# Fitting a nanobody to an iron-molybdenum cofactor biosynthesis protein

The surface this nanobody covers combines a leucine-bearing loop, the edge of a sheet, and a helix that mixes charged and nonpolar side chains. It belongs to a Methanobacterium dinitrogenase iron-molybdenum cofactor biosynthesis protein, possibly a single domain of it. Every structure and binding outcome here comes from computation, not measurement.

Target sequence: MIICVPSMESTGLLSKISTHFGKTPYFTILDMENNEIKTLETKKIESRHAGGKKTPAEIIIEINPDVVLCANLGLKAVEMLKEHGIKIYVEASGTVENSLKAYLNNELKLADENTACSEGH

Starting nanobody: QVQLVESGGGLVQAGDSLRLSCAASGRVNLNGAMGWFRQAPGKERERVASISIGFRYTDYADSVKGRFTISRDNAKRTLYLQMNTLKPEDTAVYYCAATDDSGNTYWGQGTQVTVSS

The two are predicted to dock like this:
Amino acid sequence: MIICVPSMESTGLLSKISTHFGKTPYFTILDMENNEIKTLETKKIESRHAGGKKTPAEIIIEINPDVVLCANLGLKAVEMLKEHGIKIYVEASGTVENSLKAYLNNELKLADENTACSEGH
Amino acid sequence: QVQLVESGGGLVQAGDSLRLSCAASGRVNLNGAMGWFRQAPGKERERVASISIGFRYTDYADSVKGRFTISRDNAKRTLYLQMNTLKPEDTAVYYCAATDDSGNTYWGQGTQVTVSS
Repeated sequence: MIICVPSMESTGLLSKISTHFGKTPYFTILDMENNEIKTLETKKIESRHAGGKKTPAEIIIEINPDVVLCANLGLKAVEMLKEHGIKIYVEASGTVENSLKAYLNNELKLADENTACSEGH
Repeated sequence: QVQLVESGGGLVQAGDSLRLSCAASGRVNLNGAMGWFRQAPGKERERVASISIGFRYTDYADSVKGRFTISRDNAKRTLYLQMNTLKPEDTAVYYCAATDDSGNTYWGQGTQVTVSS
């Protein structure tokens, strides 16, 4: 299972997660088997001003993870990732490791159109 | 409230070994991932090695694999970095980092390692 975590740093499990998905400087990418980490890598996200051509959501689609763990995500990005079969969990906080623990303990919230529209009702 | 203090740095020759220690003090339970990081002049800080007991995972930067070993002594609340076969390009300030159960990260002040040829 491949898990992608928008991250503020390149410090692996100790990285703070990103609170601004659209401006995330890194993705931390974990390959998980049987609740154990097999591999961990960091992908630096180049800004559009430095020649970057893709949004963070488009880069995630290319990575094609099974799951994304993040603090929050806008409705358009949720819809885009769901169309590609990617599950998104929100309300992650702290480090990559803390977010991964919360995910495995079923403490994170699965994002969908109802979650993204909670403010309208 | 938490203090991390690195020690064991110094000036050595290429091929030598050093052992860095990071002692934690304070009343915070440091059960999260821990790691060693380094920053050379004019460069960004980079990950050297990290350890997670919860996920039974250790990793190393490619540049130090086979030469450096990270370890943790929970009884002494101390993180170690055994650095063998040191090279001039290992010259940097080395920092210890630790995390708690709430996702807070704590950094040490750093210790200088200088490797001459």

Numbering runs sequentially along each chain, not by an antibody scheme. Target residues are labelled as such, and all others are the binder's. Each variant is built on, and compared with, the best design so far: the incumbent.

## Gly32Asp + Gly35Phe + Phe55Asn

In CDR1, Gly32 grazes target Glu97 and Gly35 grazes target Leu14. Phe55, in CDR2, packs against target Met32, Ile37, Glu97, Leu100, Lys101 and Leu104. The edits leave the binder's predicted hold far looser. No reliable pose emerges. A polar residue in a greasy patch, an acid beside an acid and a ring replacing glycine are all possible causes.

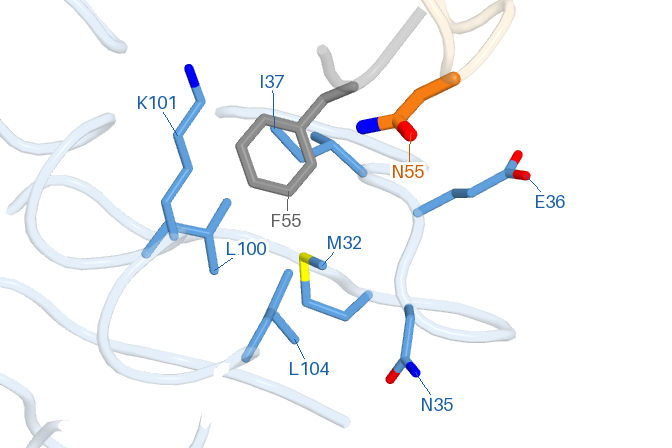
Phe55Asn near target Met32, Ile37, Leu100 and Leu104, with the old side chain gray, the new one orange and target residues blue. Throughout, dashed lines are the polar contacts of just the one model drawn; the discussion ignores those that don't recur across predictions.

## Phe55Tyr + Ala98Leu + Thr99His

Phe55 occupies its largely nonpolar patch, while in CDR3 Ala98 brushes target Leu14 and Thr99 rests against it. This variant shows greatly reduced binding in the prediction. Its placement is uncertain; a buried hydroxyl or crowding around target Leu14 could be responsible.

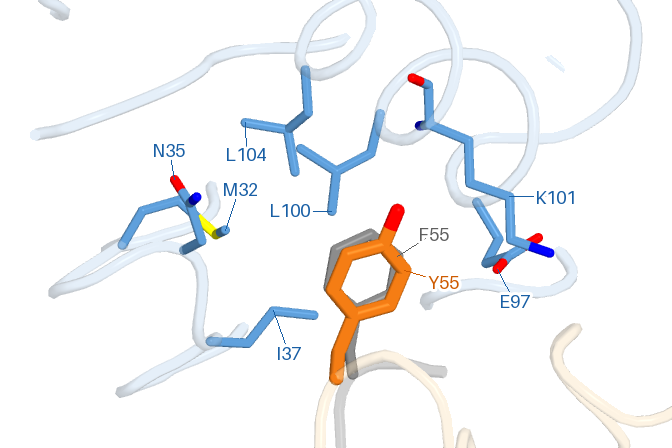
Phe55Tyr near target Ile37, Leu100 and Leu104.

## Gly54Leu + Thr58Leu + Gly103Phe

Gly54 and Thr58, in CDR2, have no lasting target contact. The backbone of Gly103, in CDR3, hydrogen-bonds to target Lys16 and Asn98. It would seem that these edits leave predicted affinity higher, and this variant becomes the incumbent.

Leu54 packs against target Glu97 and Lys101, and Phe103 against both of those and target Asn98; Leu58 finds no steady partner. Phe55 gains a backbone hydrogen bond with target Ile37, Arg56 reaches target Glu36, and Tyr57 reaches target Leu13. Charged side chains have nonpolar stems, and covering these probably outweighs the hydrogen bonds lost from Gly103 and Asp101.

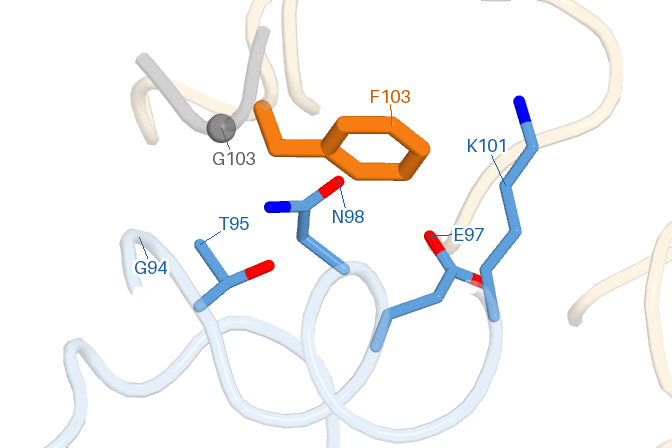
Gly103Phe beside target Glu97, Asn98 and Lys101.

## Ala33Ser + Leu54Ile + Phe103Ser

Ala33, in CDR1, touches target Leu13 and Leu14, and its backbone bonds to target Glu97. Leu54 and Phe103 cover the helix. With these edits, the modelled binder plausibly binds much worse. Ser33 adds a hydrogen bond to target Glu97 but loses target Leu13, Ile54 only skims the helix, and Ser103 meets target Lys16 and Gly94 instead. New polar contacts apparently cannot repay the lost packing.

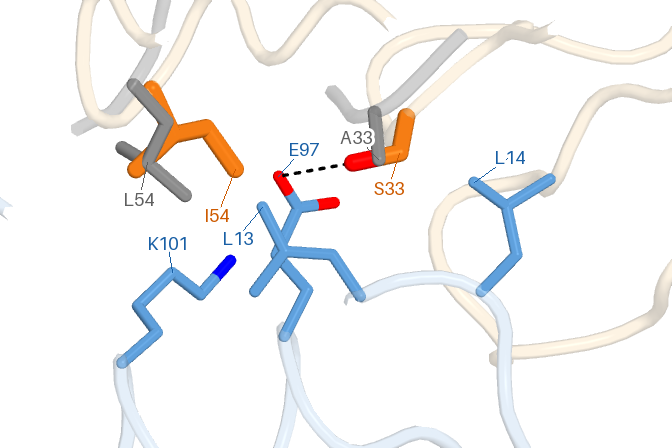
Ala33Ser + Leu54Ile with target Leu13, Leu14, Glu97 and Lys101.

## Gly32Ser + Ala33Val + Tyr57Ala

Gly32 and Ala33 lie by target Glu97, and Tyr57, in CDR2, spans target Leu13, Ile37 and Leu40. The variant loses predicted affinity. Ser32 hydrogen-bonds to target Glu97 and Val33 packs against it, but Ala57 keeps only target Ile37, and Phe55 loses its backbone bond. In this pose, losing the ring may cost more than CDR1 gains.

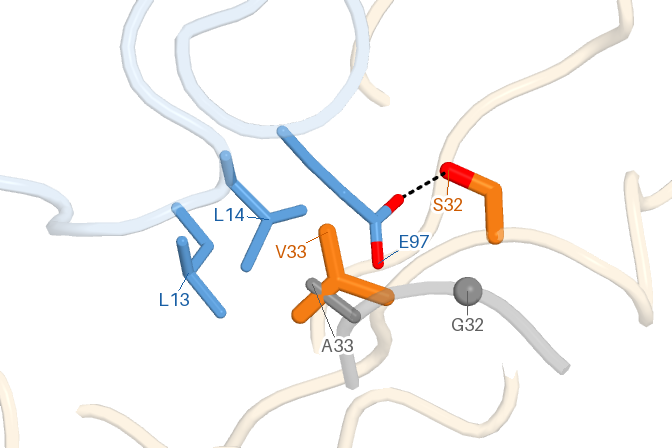
Ala33Val + Gly32Ser near target Leu13, Leu14 and Glu97.

## Phe55Ile

Phe55 bridges the target's helix and strand. Changing it alone leaves the computed hold looser. Ile55 packs only against target Leu13, while framework Phe37 loses target Leu14 and Arg56 loses its packing on target Glu36. With these neighbours, the smaller side chain seems unable to fill the ring's place.

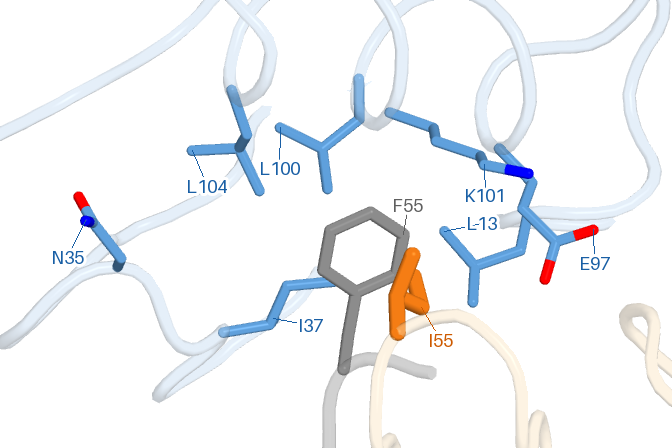
Phe55Ile with target Leu13, Ile37, Leu100 and Leu104.

## Tyr57Thr

Tyr57 lies across target Leu13, Ile37 and Leu40. The variant shows reduced binding in the model. Thr57 retains only target Ile37, and Phe55 loses its backbone bond to that residue. Threonine is probably too short to span the same surface in this arrangement.

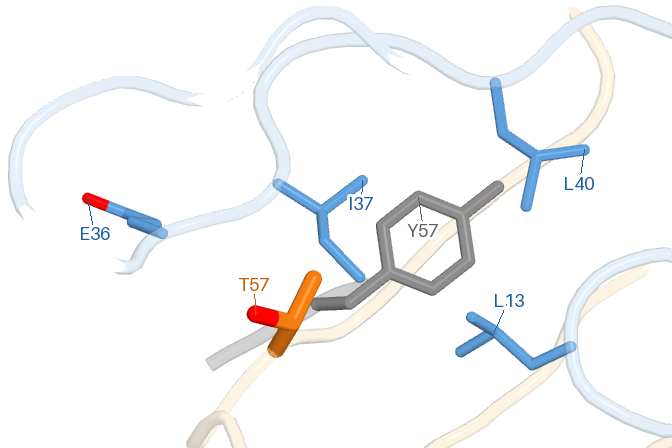
Tyr57Thr near target Leu13, Ile37 and Leu40.

## Gly32Pro + Thr99Gln + Phe103Leu

Gly32 skims target Glu97, Thr99 touches target Leu14, and Phe103 covers the helix. These edits seem to leave predicted affinity far lower. Pro32 adds no contact, Gln99 extends to target Thr95, and Leu103 keeps target Asn98 but exchanges target Glu97 and Lys101 for target Gly94. Reduced helix coverage or a stiffened CDR1 may contribute.

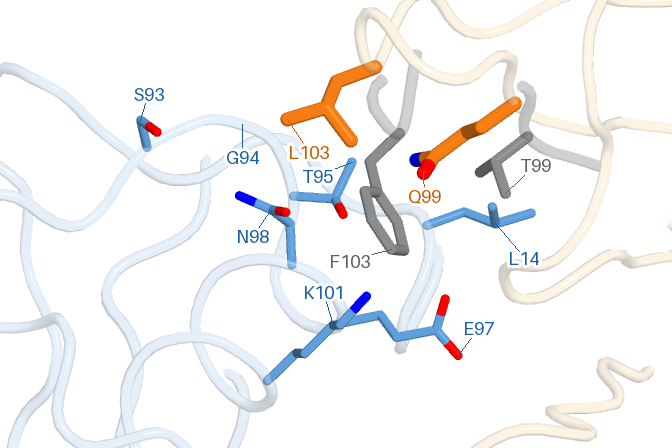
Phe103Leu + Thr99Gln near target Leu14, Gly94, Thr95 and Asn98.

## Gly35Ala + Leu54Asn + Tyr57Phe

Gly35 is just within reach of target Leu14, Leu54 lies on the helix, and Tyr57 joins loop and strand. The edited binder is expected to bind much worse. Ala35 packs against target Leu14 while Phe37 loses it, and Phe57 trades target Leu13 for target Thr39. Asn54 hardly meets target Glu97 and Lys101, echoing Ile54 and suggesting that leucine's reach matters.

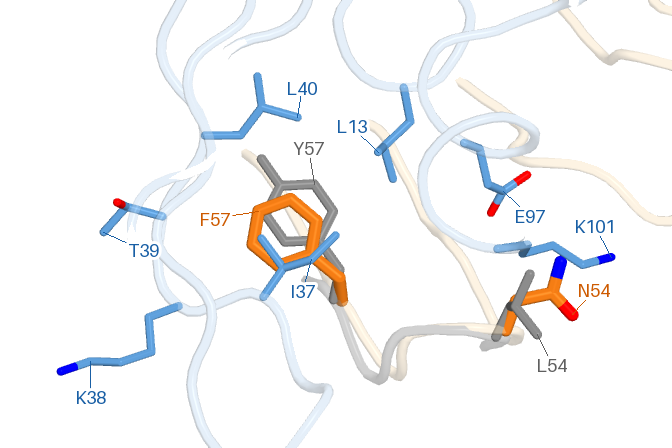
Tyr57Phe + Leu54Asn with target Ile37, Leu40, Glu97 and Lys101.

## Ala33Met + Ser52Arg + Tyr57Phe

Ala33 sits against target Leu13 and Leu14, Ser52 in CDR2 hydrogen-bonds to target Glu97, and Tyr57 covers target Ile37 and Leu40. The variant loses much of its predicted affinity. No dependable pose is found. Arginine might complement a glutamate, but two long side chains probably overfill this close-fitting region.

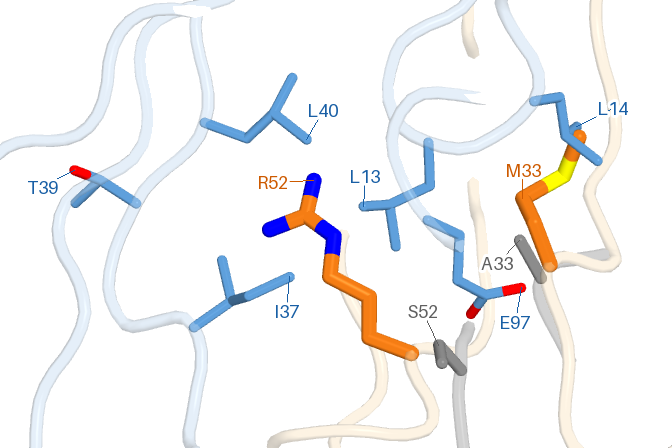
Ala33Met + Ser52Arg laid onto the earlier design's pose, near target Leu13, Leu14 and Glu97.

## Thr99Val

Thr99 rests on target Leu14, and valine swaps its hydroxyl for a methyl. The edit leaves the modelled hold looser. Val99 keeps target Leu14 and adds target Thr95, yet Phe55 loses its backbone bond and Tyr57 loses target Leu13. The local contacts do not explain the decline, though those distant losses might.

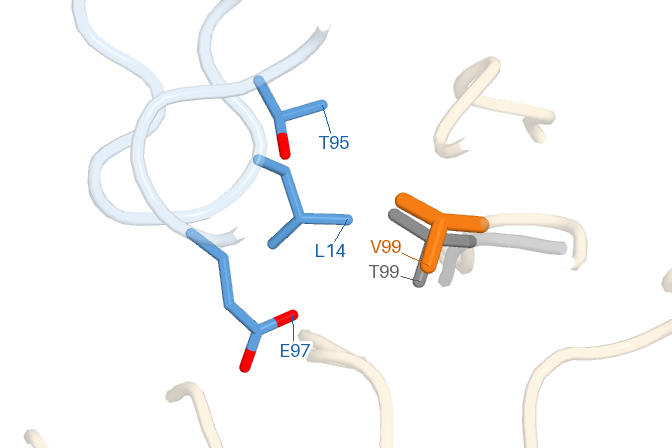
Thr99Val beside target Leu14 and Thr95.

## Leu54Val + Arg56Lys + Thr99Ser

Leu54 covers target Glu97 and Lys101, Arg56 in CDR2 forms a salt bridge with target Glu36, and Thr99 touches target Leu14. The variant shows sharply reduced predicted binding. Val54 keeps only target Lys101, Lys56 loses the salt bridge, and Ser99 merely brushes target Leu14 and Glu97. All three side chains are shorter, which likely thins the interface.

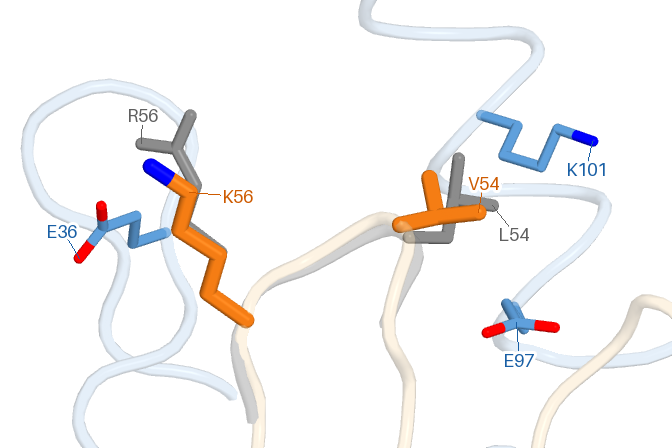
Arg56Lys + Leu54Val with target Glu36, Glu97 and Lys101.

## Phe55Ile + Thr99Val + Ser102Arg

Phe55 bridges helix and strand, Thr99 meets target Leu14, and Ser102 in CDR3 has no steady partner. Together the edits appear to leave computed affinity higher, making this the incumbent.

Ile55 now packs against target Leu100, Lys101 and Leu104, and Val99 keeps target Leu14. Framework Arg47 packs against target Leu40 and bonds to its backbone, Ala33 adds packing on target Glu97, and Arg56 gives up its salt bridge. Phe55Ile and Thr99Val each fared worse alone, and Arg102 makes no lasting contact, so the combination may work by reseating the binder. No single edit can be credited.

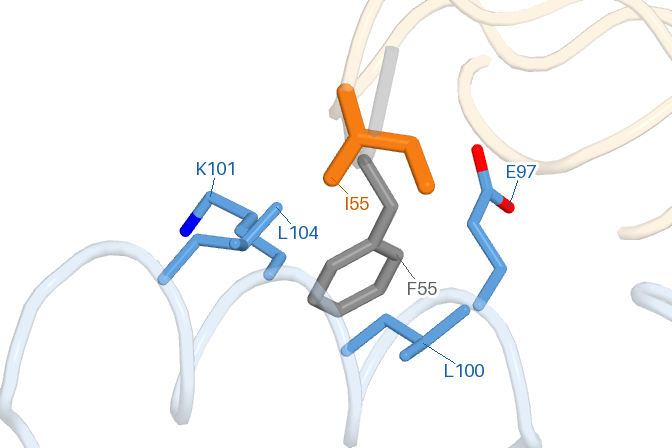
Phe55Ile by target Leu100, Lys101 and Leu104, with the old binder laid onto the new pose.

## Ala33Phe + Gly35Ile + Val99Trp

Ala33, Gly35 and Val99 cluster around target Leu14, with Ala33 also meeting target Leu13 and Glu97. With these edits in place, the prediction is far poorer binding. The complex has no convincing pose, probably because three bulky replacements leave no room for the target's loop.

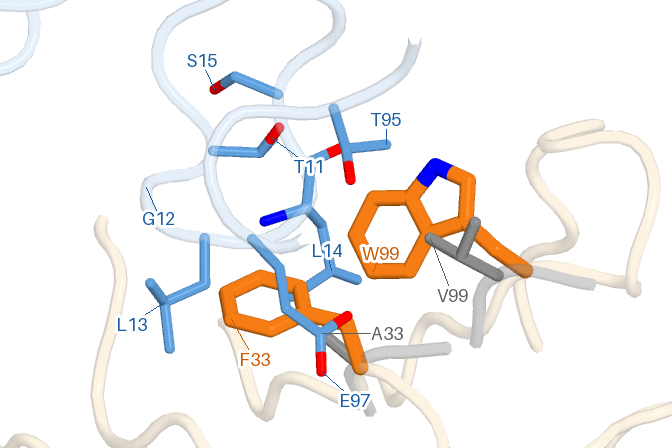
Ala33Phe + Val99Trp laid onto the earlier design's pose, near target Leu13, Leu14 and Glu97.

## Gly35Asp

Gly35 makes only glancing contact with target Leu14. This variant loses modelled affinity. Asp35 presses against that leucine and Arg56 regains its salt bridge, but Phe37 loses target Leu14 and Arg47 loses its hydrogen bond. Ala35 coincided with the same Phe37 loss, so a side chain here may get in the way, with a charge suiting leucine especially poorly.

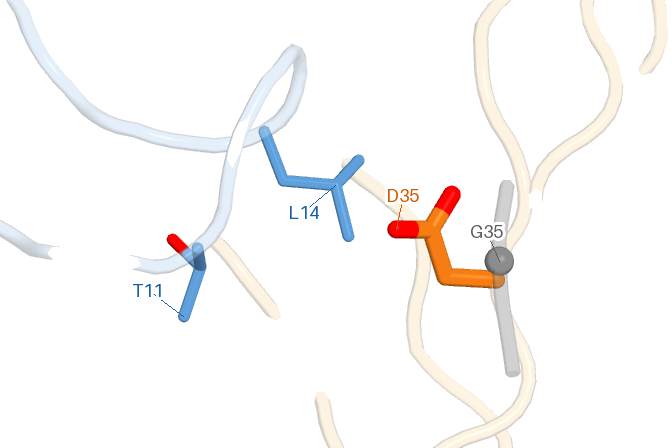
Gly35Asp near target Thr11 and Leu14.

## Gly32Ser + Tyr57His + Leu58Trp

Gly32 grazes target Glu97 and Leu58 grazes target Ile37. Tyr57 now lies against target Met32, Asn35, Ile37 and Leu104. The edits leave the predicted hold looser. His57 keeps only target Ile37, Trp58 finds no partner, and Ser32 still only grazes. Ala33 and Arg47 also lose packing, so contacts seem to be surrendered with little in return.

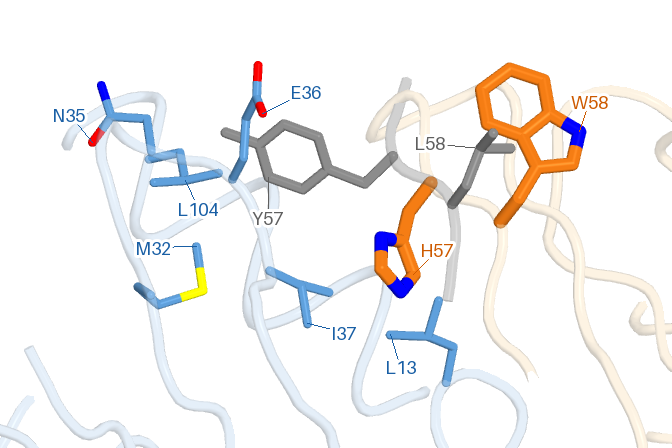
Tyr57His + Leu58Trp near target Met32, Asn35, Ile37 and Leu104.

## Tyr57Thr

Tyr57 touches target Met32, Asn35, Ile37 and Leu104, a different setting from the earlier test of this edit. The variant shows improved predicted binding and becomes the incumbent. Thr57 keeps target Ile37 and hydrogen-bonds to the backbone of target Asn35. The reseated binder presumably brings the short hydroxyl within reach of a partner it previously lacked.

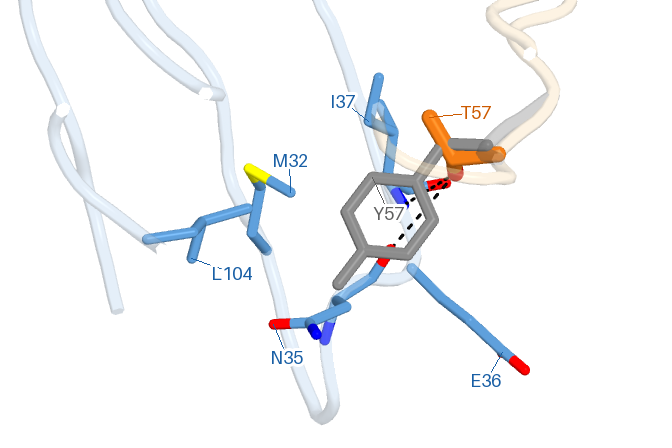
Tyr57Thr beside target Asn35 and Ile37.

## Val99Glu

Val99 packs against target Leu14. The edit seems to leave expected affinity far lower. Glu99 still touches that leucine but brings a negative charge close to target Glu97, making repulsion the likely cause.

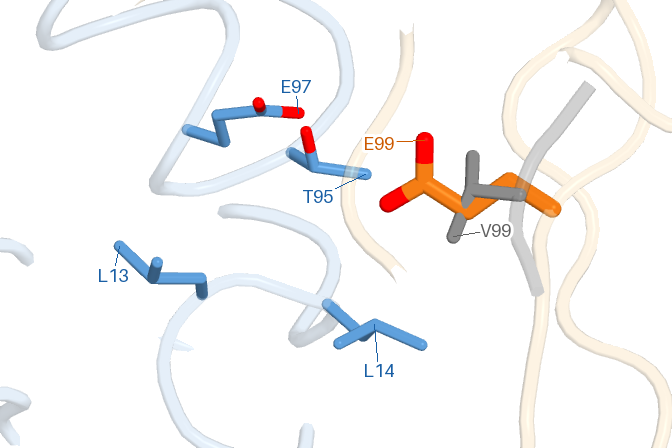
Val99Glu near target Leu14 and Glu97.

## What this target wants from a binder

The best design carries Gly54Leu + Phe55Ile + Tyr57Thr + Thr58Leu + Thr99Val + Ser102Arg + Gly103Phe. It is predicted to bind far better than the start, with a confidently modelled interface.

Final nanobody: QVQLVESGGGLVQAGDSLRLSCAASGRVNLNGAMGWFRQAPGKERERVASISILIRTLDYADSVKGRFTISRDNAKRTLYLQMNTLKPEDTAVYYCAAVDDRFNTYWGQGTQVTVSS

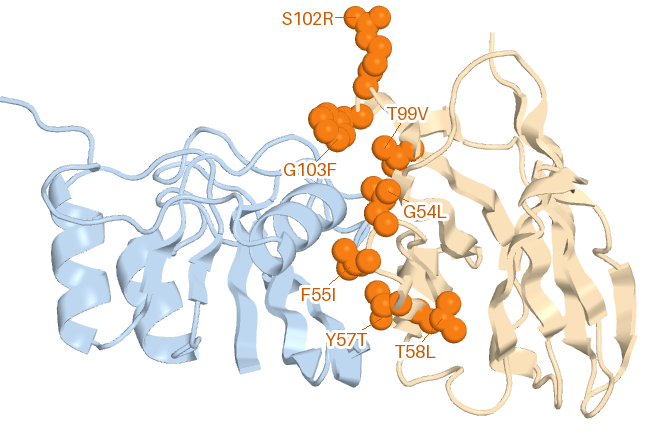
The final complex, with the target pale blue, the binder pale orange and side chains that differ from the start as orange spheres.

The predictions favor nonpolar cover for the target's helix: Leu54 on target Glu97 and Lys101, Ile55 on target Leu100, Lys101 and Leu104, and Phe103 at its start, on target Gly94, Thr95 and Asn98. Target Glu97 also takes hydrogen bonds from the small Ser52 and the Ala33 backbone.

Around target Leu13 and Leu14, they favor compact, uncharged residues: Ala33, Gly35 and Val99. Framework Phe37 joins them on target Leu14 and, with Trp107, covers target Thr11.

Along the strand, they favor hydrogen bonds to the target's backbone: Thr57 to target Asn35, Lys65 to target Lys38, and Arg47 to target Leu40, which Asp59 also touches.

The predictions argue against acids at binder positions 35 and 99, added bulk around target Leu14, and shorter or polar replacements for Leu54 and Phe103, although the last two lessons rest on combined edits. Ile55, Thr57 and Val99 are favored only in the right company, so an edit that disappoints in one pose deserves another test when the pose changes.